An arginine closes the target's chain, its positive charge set at the end of a strand, in a site that also includes a tyrosine, an isoleucine and a loop with consecutive prolines. The target was an Ecp2 effector protein-like domain-containing protein from Pleosporales, and its partner a helical minibinder of 63 residues. Every structure and binding outcome described here was computed, not measured.

Target sequence: MKTDLALSRPFLIKMHIPTFSLAVFATLTTAQDFCTSNASTPGYCELLSFTDRTLNVTSPPSSSDCQDACRGVLGEAGDWSVDFKGKPPGYIQNMVGSPCGFSMGRAPGQPLEYAFLISNQDIVGILAEVVRRFAGVHGGEVAAEGRVRCGDSEGVWYVR

Starting binder: MYEKFREALMKADDAIWEEFKAEMVEKYGDDDYYDLMTSDGPEMEELPELALENLKEVLARNA

A model of the two together, with the target as the first chain:
């Protein structure tokens, strides 16, 4: 009987099969960076802070999930409206769905009712920076929150 | 019940809602607080009632 070597695969032999593993690794590593946006289309928001929340979230997304989210966001047209008019304090607007969702709430010191725009590039830039800062600390999973200023308005963003 | 919770929270000032947020996170965790506050609302149908009870306690302490 030919048991596939999967059972005790020294195939992942601590990297002793360079020819086959190298080709596969190279392909995988070069395909991962969807959060690096086209530099000719910069965002217009200022990133004010980043707080690691990975250990506070029950099922944090992987960096791979966030790459998929970046790909999705870059495929959308136009800017995103964030609108807190008629909403209670603490309201959180869902914008990009899970896994590796993106949502926004009011920042401290802002009026109760306000609205602003955030671009695709701003969202992707936040996702990229969250992964860059925190994913390696947690074995490839990440969740975060922080503050951003878009024009004269500030918001709190959530990646989880 | 969710609408009653949101209506009550519309009346809280920033200090009240910050205290409420801290208590909800402590009691129920960050995930449940986040779900309570999202535009889609929480999947746990009992959470808005529990949240309203907690908000009333915070309001009473700060009256």
């Amino acid at each position: 009987m030919k048991t596939d070597l999967a059972l005790s695969r020294p195939f992942l032999i601590k990297m002793h099969i360079p020819t086959f593993s190298l080709a596969v690794f190279a392909t995988l590593t070069t395909a991962q960076d969807f959060c690096t946006s086209n530099a000719s289309t910069p965002g217009y928001c200022e990133l004010l802070s980043f707080t690691d929340r990975t250990l506070n979230v029950t099922s944090p997304p992987s960096s791979s999930d966030c790459q998929d989210a970046c790909r999705g966001v870059l495929g959308e047209a136009g800017d995103w409206s964030v609108d807190f008019k008629g909403k209670p304090p603490g309201y959180i607007q869902n914008m990009v769905g899970s896994p590796c969702g993106f949502s926004m709430g009011r920042a401290p010191g802002q009026p109760l009712e306000y609205a602003f725009l955030i671009s695709n590039q701003d969202i992707v830039g936040i996702l990229a920076e969250v992964v860059r800062r925190f994913a390696g600390v947690h074995g490839g999973e990440v969740a975060a929150e922080g503050r951003v200023r878009c024009g004269d308005s500030e918001g709190v963003w959530y990646v989880r | 019940m969710y609408e009653k919770f949101r209506e009550a929270l519309m009346k809280a000032d920033d200090a009240i809602w910050e205290e409420f947020k801290a208590e909800m996170v402590e009691k129920y965790g960050d995930d449940d607080y986040y779900d309570l506050m999202t535009s889609d609302g929480p999947e746990m149908e009992e959470l808005p009632e529990l949240a309203l009870e907690n908000l009333k306690e915070v309001l009473a302490r700060n009256a």

In the starting model, the binder's first two helices lay against the target's K87 to G90 loop. Its third helix reached from the target's R160 to I92, and the loop after it followed the target's Y91 to N94. This design was the first incumbent. Each candidate was made from the incumbent and replaced it only by ranking higher. Positions always refer to the binder.

The first candidate changed D to Q at position 30 and T to R at position 38. The aspartate had touched target N56 and formed a salt bridge with R160; the threonine had rested on target I92 and N94. As modelled, the pair likely disfavored complex formation. No reliable bound arrangement emerged, but removing an acid and adding a base may have suited an arginine-bearing site poorly.

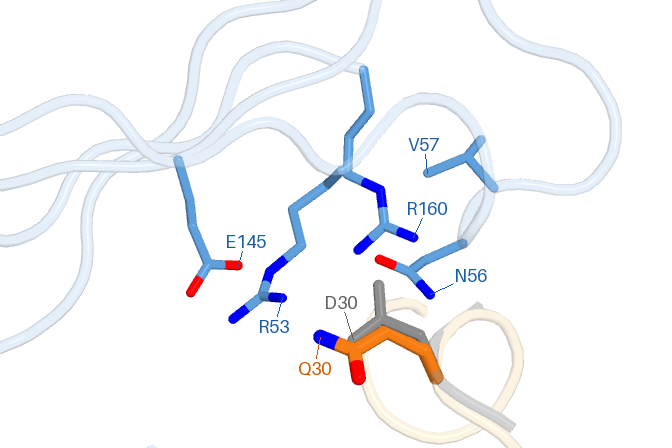
D to Q at position 30 near target N56 and R160, with the old side chain gray, the new one orange and target residues blue. Throughout, dashed lines are the polar contacts of just the one model drawn; a bond that most other predictions lack is treated as absent in the text.

Next came L to F at position 9 and M to N at position 10, in the first helix. Both old residues had touched target P88, the methionine also K87. The variant was predicted to bind less strongly. Its placement was uncertain; extra bulk or extra polarity could have spoiled the fit around the proline.

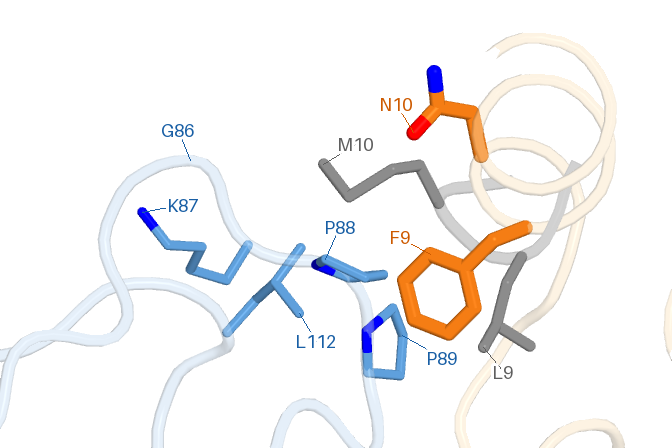
L to F at position 9 and M to N at position 10, overlaid on the incumbent's pose near target K87, P88 and P89.

M to A at position 10 was paired with Y to R at position 34. The methionine had met target K87 and P88, while the tyrosine had nestled among target I92, Y158 and R160 and hydrogen-bonded to S103. The predicted outcome, against the incumbent, was a loss. The complex could not be modelled dependably, though a positive charge beside target R160 seemed a poor substitute for an aromatic ring.

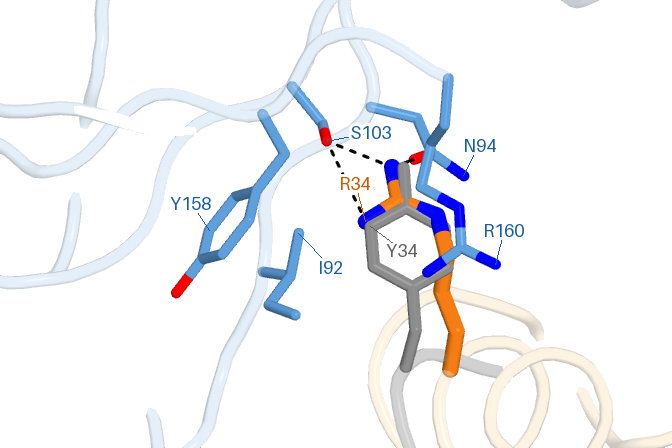
Y to R at position 34, with target I92, S103, Y158 and R160.

V to R at position 25, which had no lasting target contact, accompanied Y to E at position 34, the ring between target I92 and R160. Evaluated for binding, the pair drew a strongly unfavorable prediction. No trustworthy pose resulted. Glutamate might complement the target's arginine, but presumably could not replace the ring's broad packing surface.

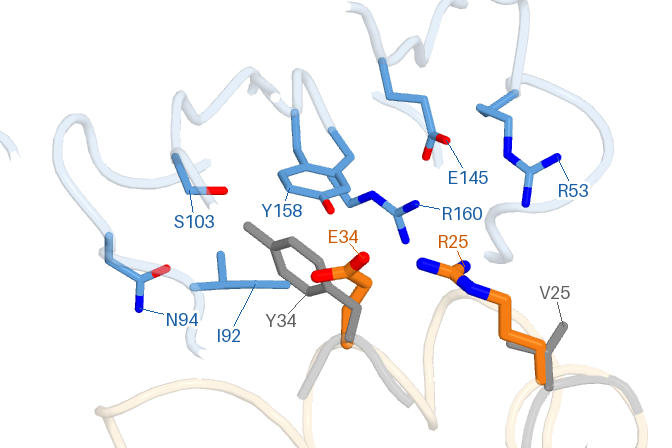
Y to E at position 34 and V to R at position 25, overlaid on the incumbent's pose near target R53, I92, Y158 and R160.

Y to E at position 34 also appeared with W to Y at position 17, where the second helix had leaned on target P89 and G90. These changes left the modelled hold much looser than the incumbent's. The binder found no definite seat, and the shared glutamate was the likelier cause, leaving position 17 an open question.

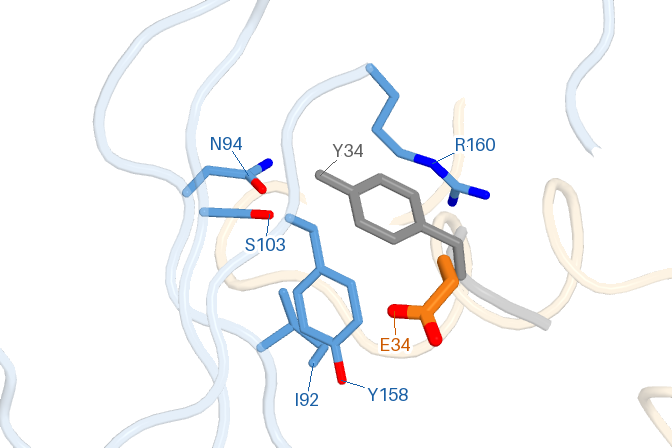
Y to E at position 34, with target I92, S103, Y158 and R160.

Another candidate combined R to E at position 6, which had touched target P88, with D to Q at position 30, the salt-bridge partner of target R160. This was predicted to disfavor complex formation severely. No contacts could be assigned with confidence. Neutralizing the aspartate may again have hurt, with the glutamate perhaps adding to the cost.

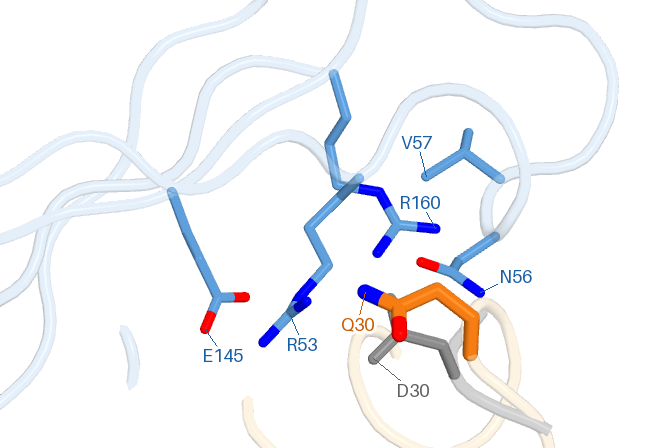
D to Q at position 30, with target R53, N56 and R160.

A to R at position 12 came with D to F at position 31. The alanine had only grazed target P89. The aspartate had touched target V57 and T58, hydrogen-bonded to the backbone and side chain of T58, and formed a salt bridge with R160. The variant was expected to bind far less strongly. Its pose was unresolved, but phenylalanine can supply none of those polar bonds, a plausible source of the loss.

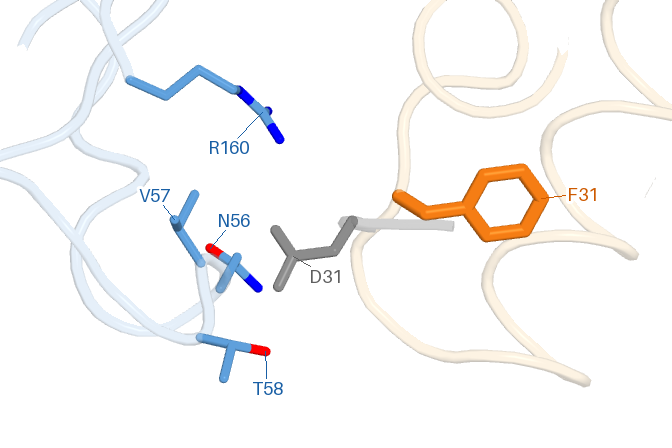
D to F at position 31, overlaid on the incumbent's pose near target V57, T58 and R160.

D to T at position 31 and D to H at position 40 replaced acids that had bonded, respectively, to target T58 and R160 and to target N94. Relative to the incumbent, the computed outcome was a large loss. No convincing complex was obtained. Threonine retains a polar group, but perhaps lacked the necessary charge and reach.

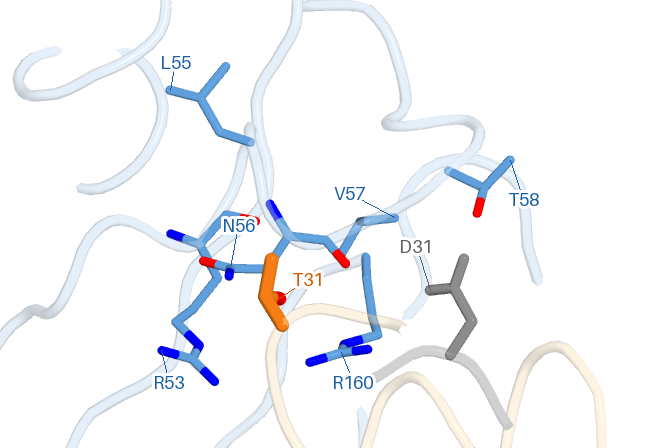
D to T at position 31, overlaid on the incumbent's pose near target T58 and R160.

R to V at position 6, beside target P88, was joined by S to D at position 39. This loop serine had touched target Y91 and hydrogen-bonded to the backbone of I92 and N94. The computed verdict on binding was favorable, and the candidate became the incumbent. Valine still met target P88, while aspartate touched and hydrogen-bonded to target Y91, without the earlier backbone bonds. Either the new bond or a compact nonpolar partner for proline could have helped.

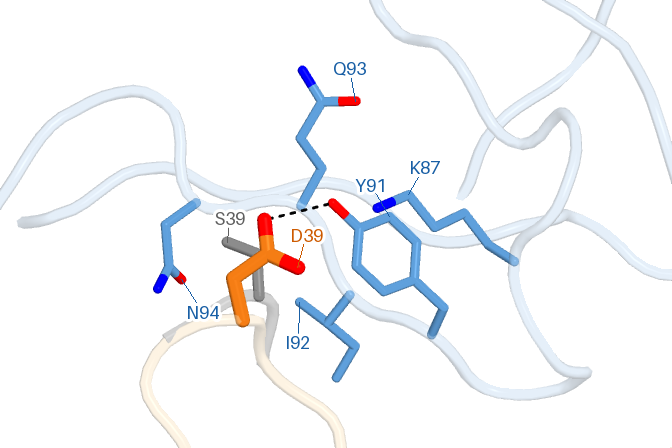
S to D at position 39, with target Y91, I92 and N94.

The following candidate carried W to Y at position 17, against target P89 and G90, and T to S at position 38, against target I92 and N94. They left the predicted hold tighter, and both were carried forward. Tyrosine kept the tryptophan's contacts, and serine hydrogen-bonded to target N94. Binder D39 also gained backbone bonds to target I92 and N94 and a contact with Q93, suggesting that the binder's loop had settled more closely.

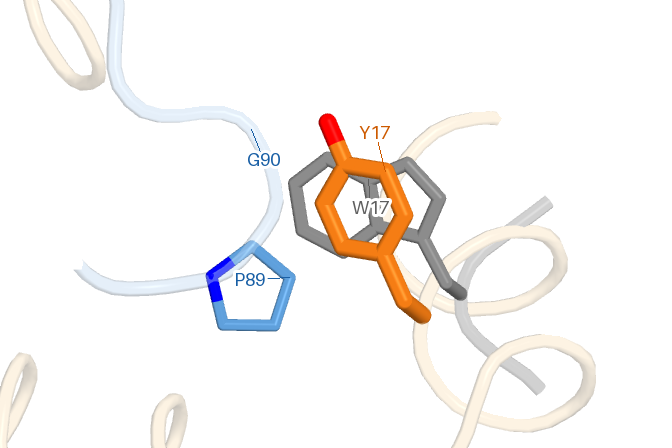
W to Y at position 17, with target P89 and G90.

M to E at position 10 and D to A at position 39 followed. The methionine had covered target G86 to P88, and the aspartate had engaged target Y91 to N94. The combination was predicted to disfavor complex formation heavily. Glutamate made no sustained contact, and alanine kept only the packing with target Y91 and the backbone bond to I92. Binder S38 and D40 released target N94, and binder D30 lost target R160 and sat near the like-charged E145. The disturbance seemed to spread, despite a new bond from binder D14 to target G109.

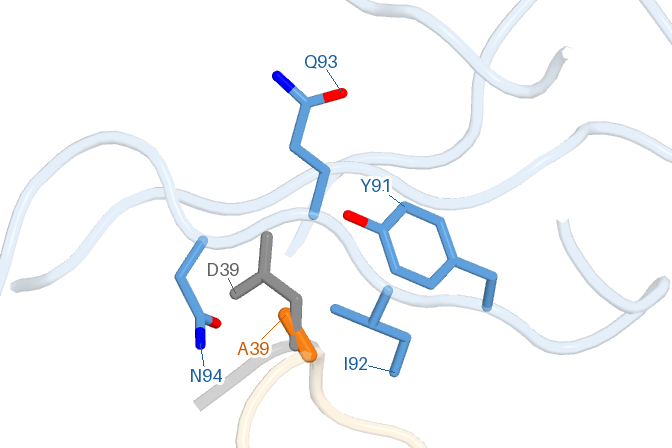
D to A at position 39, with target Y91, I92, Q93 and N94.

L to H at position 9, which had rested on target P88 and P89, was tested with D to L at position 31, which had bonded to target T58 and R160. This variant was predicted to bind much more weakly. It could not be placed reliably. Leucine resembles aspartate in shape, so missing polar bonds were a reasonable suspicion, although histidine may have contributed.

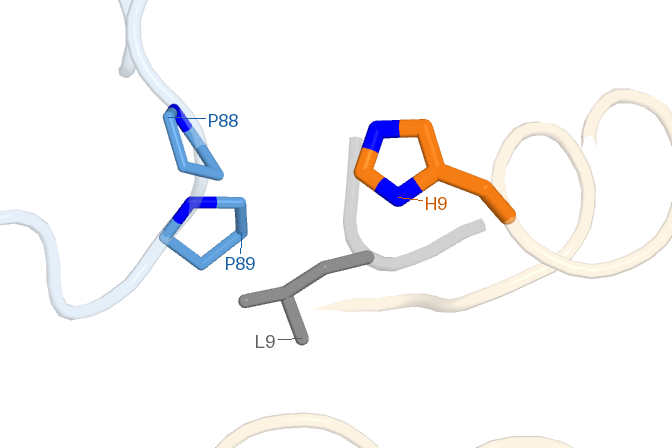
L to H at position 9, overlaid on the incumbent's pose near target P88 and P89.

In the second helix, Y to M at position 17 was combined with K to R at position 21. The tyrosine had touched target P89 and G90; the lysine had no regular partner on the target. The predicted outcome was a large gain over the incumbent, which this candidate replaced. Methionine lay against target P89, and arginine formed a salt bridge with target E145, despite the target's nearby R53. Binder D14 gained a hydrogen bond to the backbone of target G109. Arginine's longer reach and methionine's flexibility were both plausible contributors.

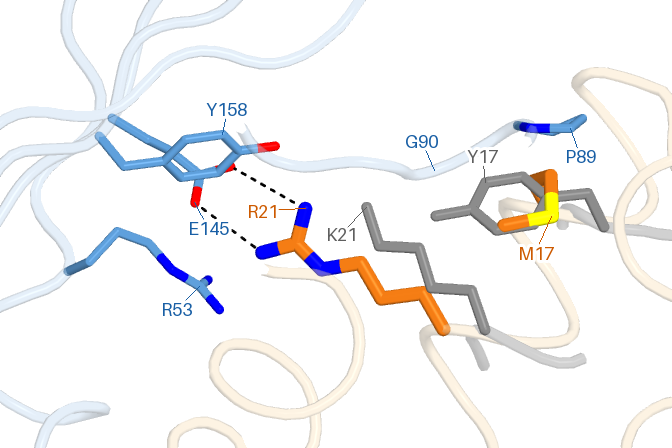
Y to M at position 17 and K to R at position 21, with target R53, P89, G90 and E145.

D to E at position 35, in the third helix, and M to Q at position 44, in a loop, altered residues with no persistent target contact. Assessed for binding, they drew an unfavorable prediction. Neither new side chain engaged the target, and binder D39 even added contacts with target Q93 and N94, so the contacts did not explain the decline.

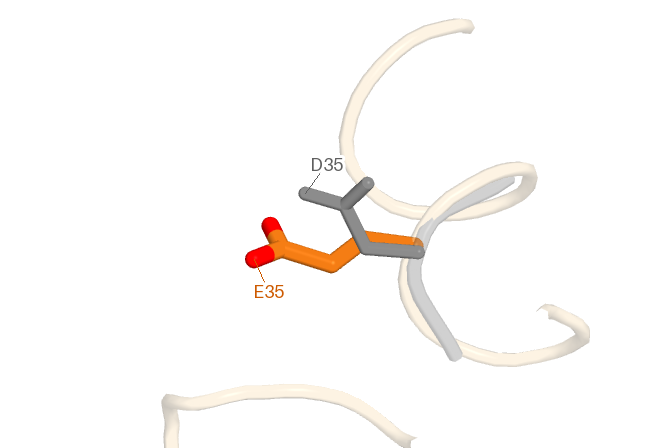
D to E at position 35, with no target residue near enough to draw.

A to L at position 12, which had brushed target P89, accompanied D to N at position 31, the partner of target T58 and R160. They left the expected hold far looser. Leucine found no stable contact. Asparagine hydrogen-bonded to both of the aspartate's partners but could form no salt bridge, while binder D14 lost its bond to target G109 and binder D30 left target N56. This suggested that charge itself mattered at position 31, though the change was not isolated.

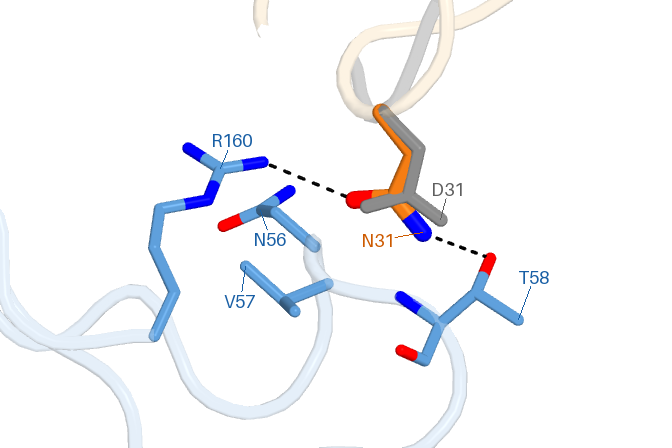
D to N at position 31, with target T58 and R160.

V to A at position 6 came with D to I at position 14. Valine had met target P88, and aspartate had touched target P108 and bonded to the backbone of G109. As computed, the pair likely disfavored complex formation markedly. Alanine scarcely reached the proline and isoleucine made no lasting contact, losses that a bond from binder D40 to target N94 apparently did not offset.

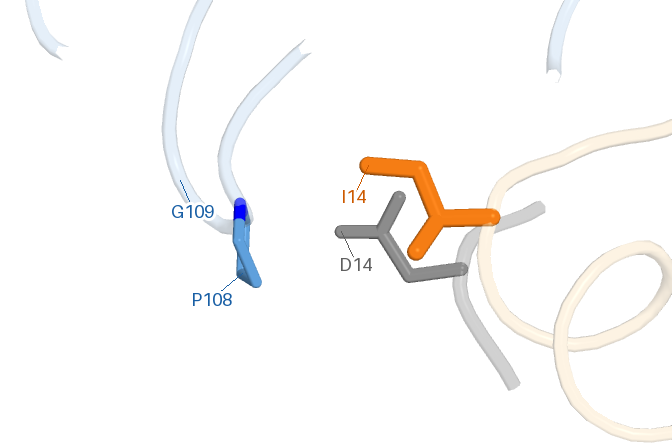
D to I at position 14, with target P108 and G109.

R to L at position 21 replaced the partner of target E145, and Y to L at position 34 the ring contacting target I92, S103, Y158 and R160. The variant was expected to bind far less strongly. Its bound geometry was indeterminate, but leucine could reproduce neither the salt bridge nor the tyrosine's hydrogen bond, and either absence may have mattered.

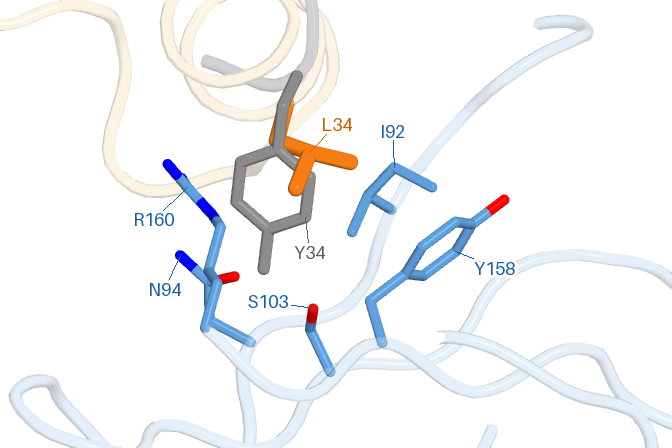
Y to L at position 34, with target I92, S103, Y158 and R160.

L to H at position 9, against target P88, was paired with D to T at position 31, bonded to target T58 and R160. Compared with the incumbent, the modelled outcome was a heavy loss. No credible pose emerged. Each change had appeared in another poorly ranked pair, so their effects could not be separated.

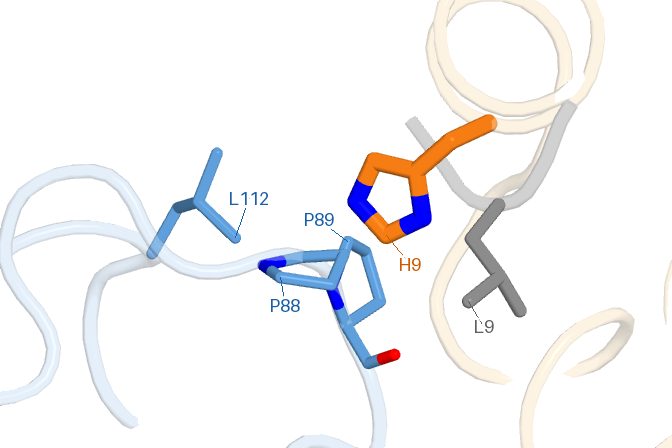
L to H at position 9, overlaid on the incumbent's pose near target P88, P89 and L112.

D to I at position 14, which had engaged target P108 and G109, was also combined with S to Q at position 38, by then only skimming target I92 and N94. The computed call on binding was strongly unfavorable. Isoleucine merely brushed target Q110, while the glutamine and binder D39 gained hydrogen bonds to target N94. Both candidates with this isoleucine fared badly, pointing to the lost aspartate as a likely cause.

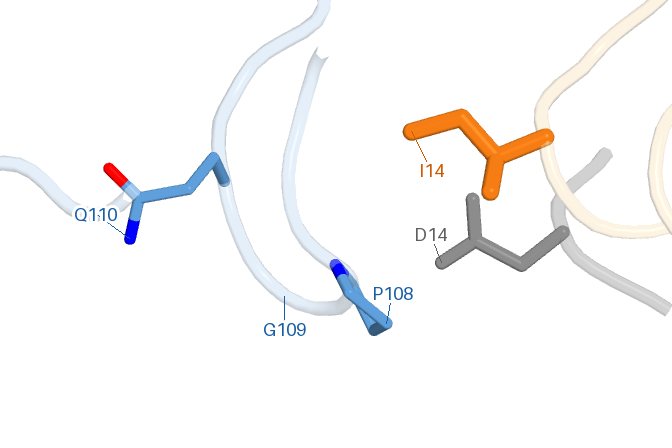
D to I at position 14, with target P108, G109 and Q110.

The best design overall carried R to V at position 6, W to M at position 17 (by way of Y), K to R at position 21, T to S at position 38 and S to D at position 39. It was predicted to bind far better than the start, with a confidently modelled interface.

Final binder: MYEKFVEALMKADDAIMEEFRAEMVEKYGDDDYYDLMSDDGPEMEELPELALENLKEVLARNA

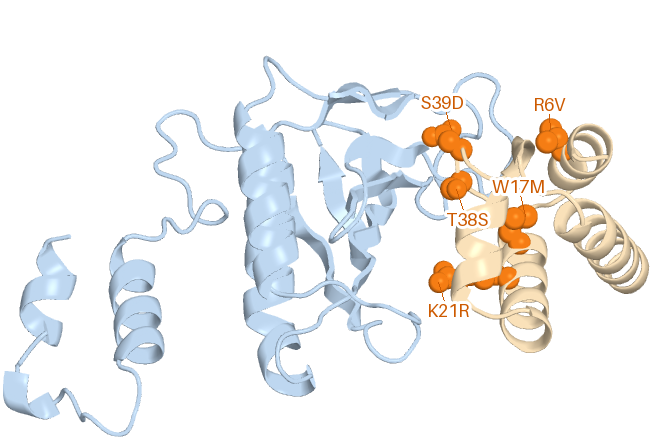
The whole final complex, with the target pale blue, the binder pale orange and side chains that differ from the start as orange spheres.

The predictions favored a third helix that presented acids and an aromatic ring to target R160. Binder D30 formed salt bridges with target R53 and R160, binder D31 linked target R160 and T58, and binder Y34 lay among target I92, Y158 and R160 while bonding to S103. The target's P88 and P89 were best met by nonpolar side chains, the binder's V6, L9, M10 and M17. Binder M37 and D39 paired their backbones with target I92, with a small residue between them and the aspartate also bonding to target Y91. An aspartate at position 14 for target G109 and an arginine at position 21 for target E145 completed the preferred surface.

Because changes came in pairs, these individual preferences remained inferences. With that caution, the predictions argued against neutralizing positions 14, 30 or 31, even with a similar shape, against trimming position 39 to alanine, against replacing the tyrosine at position 34, and against turning polar side chains at positions 9 and 10 toward the target's prolines.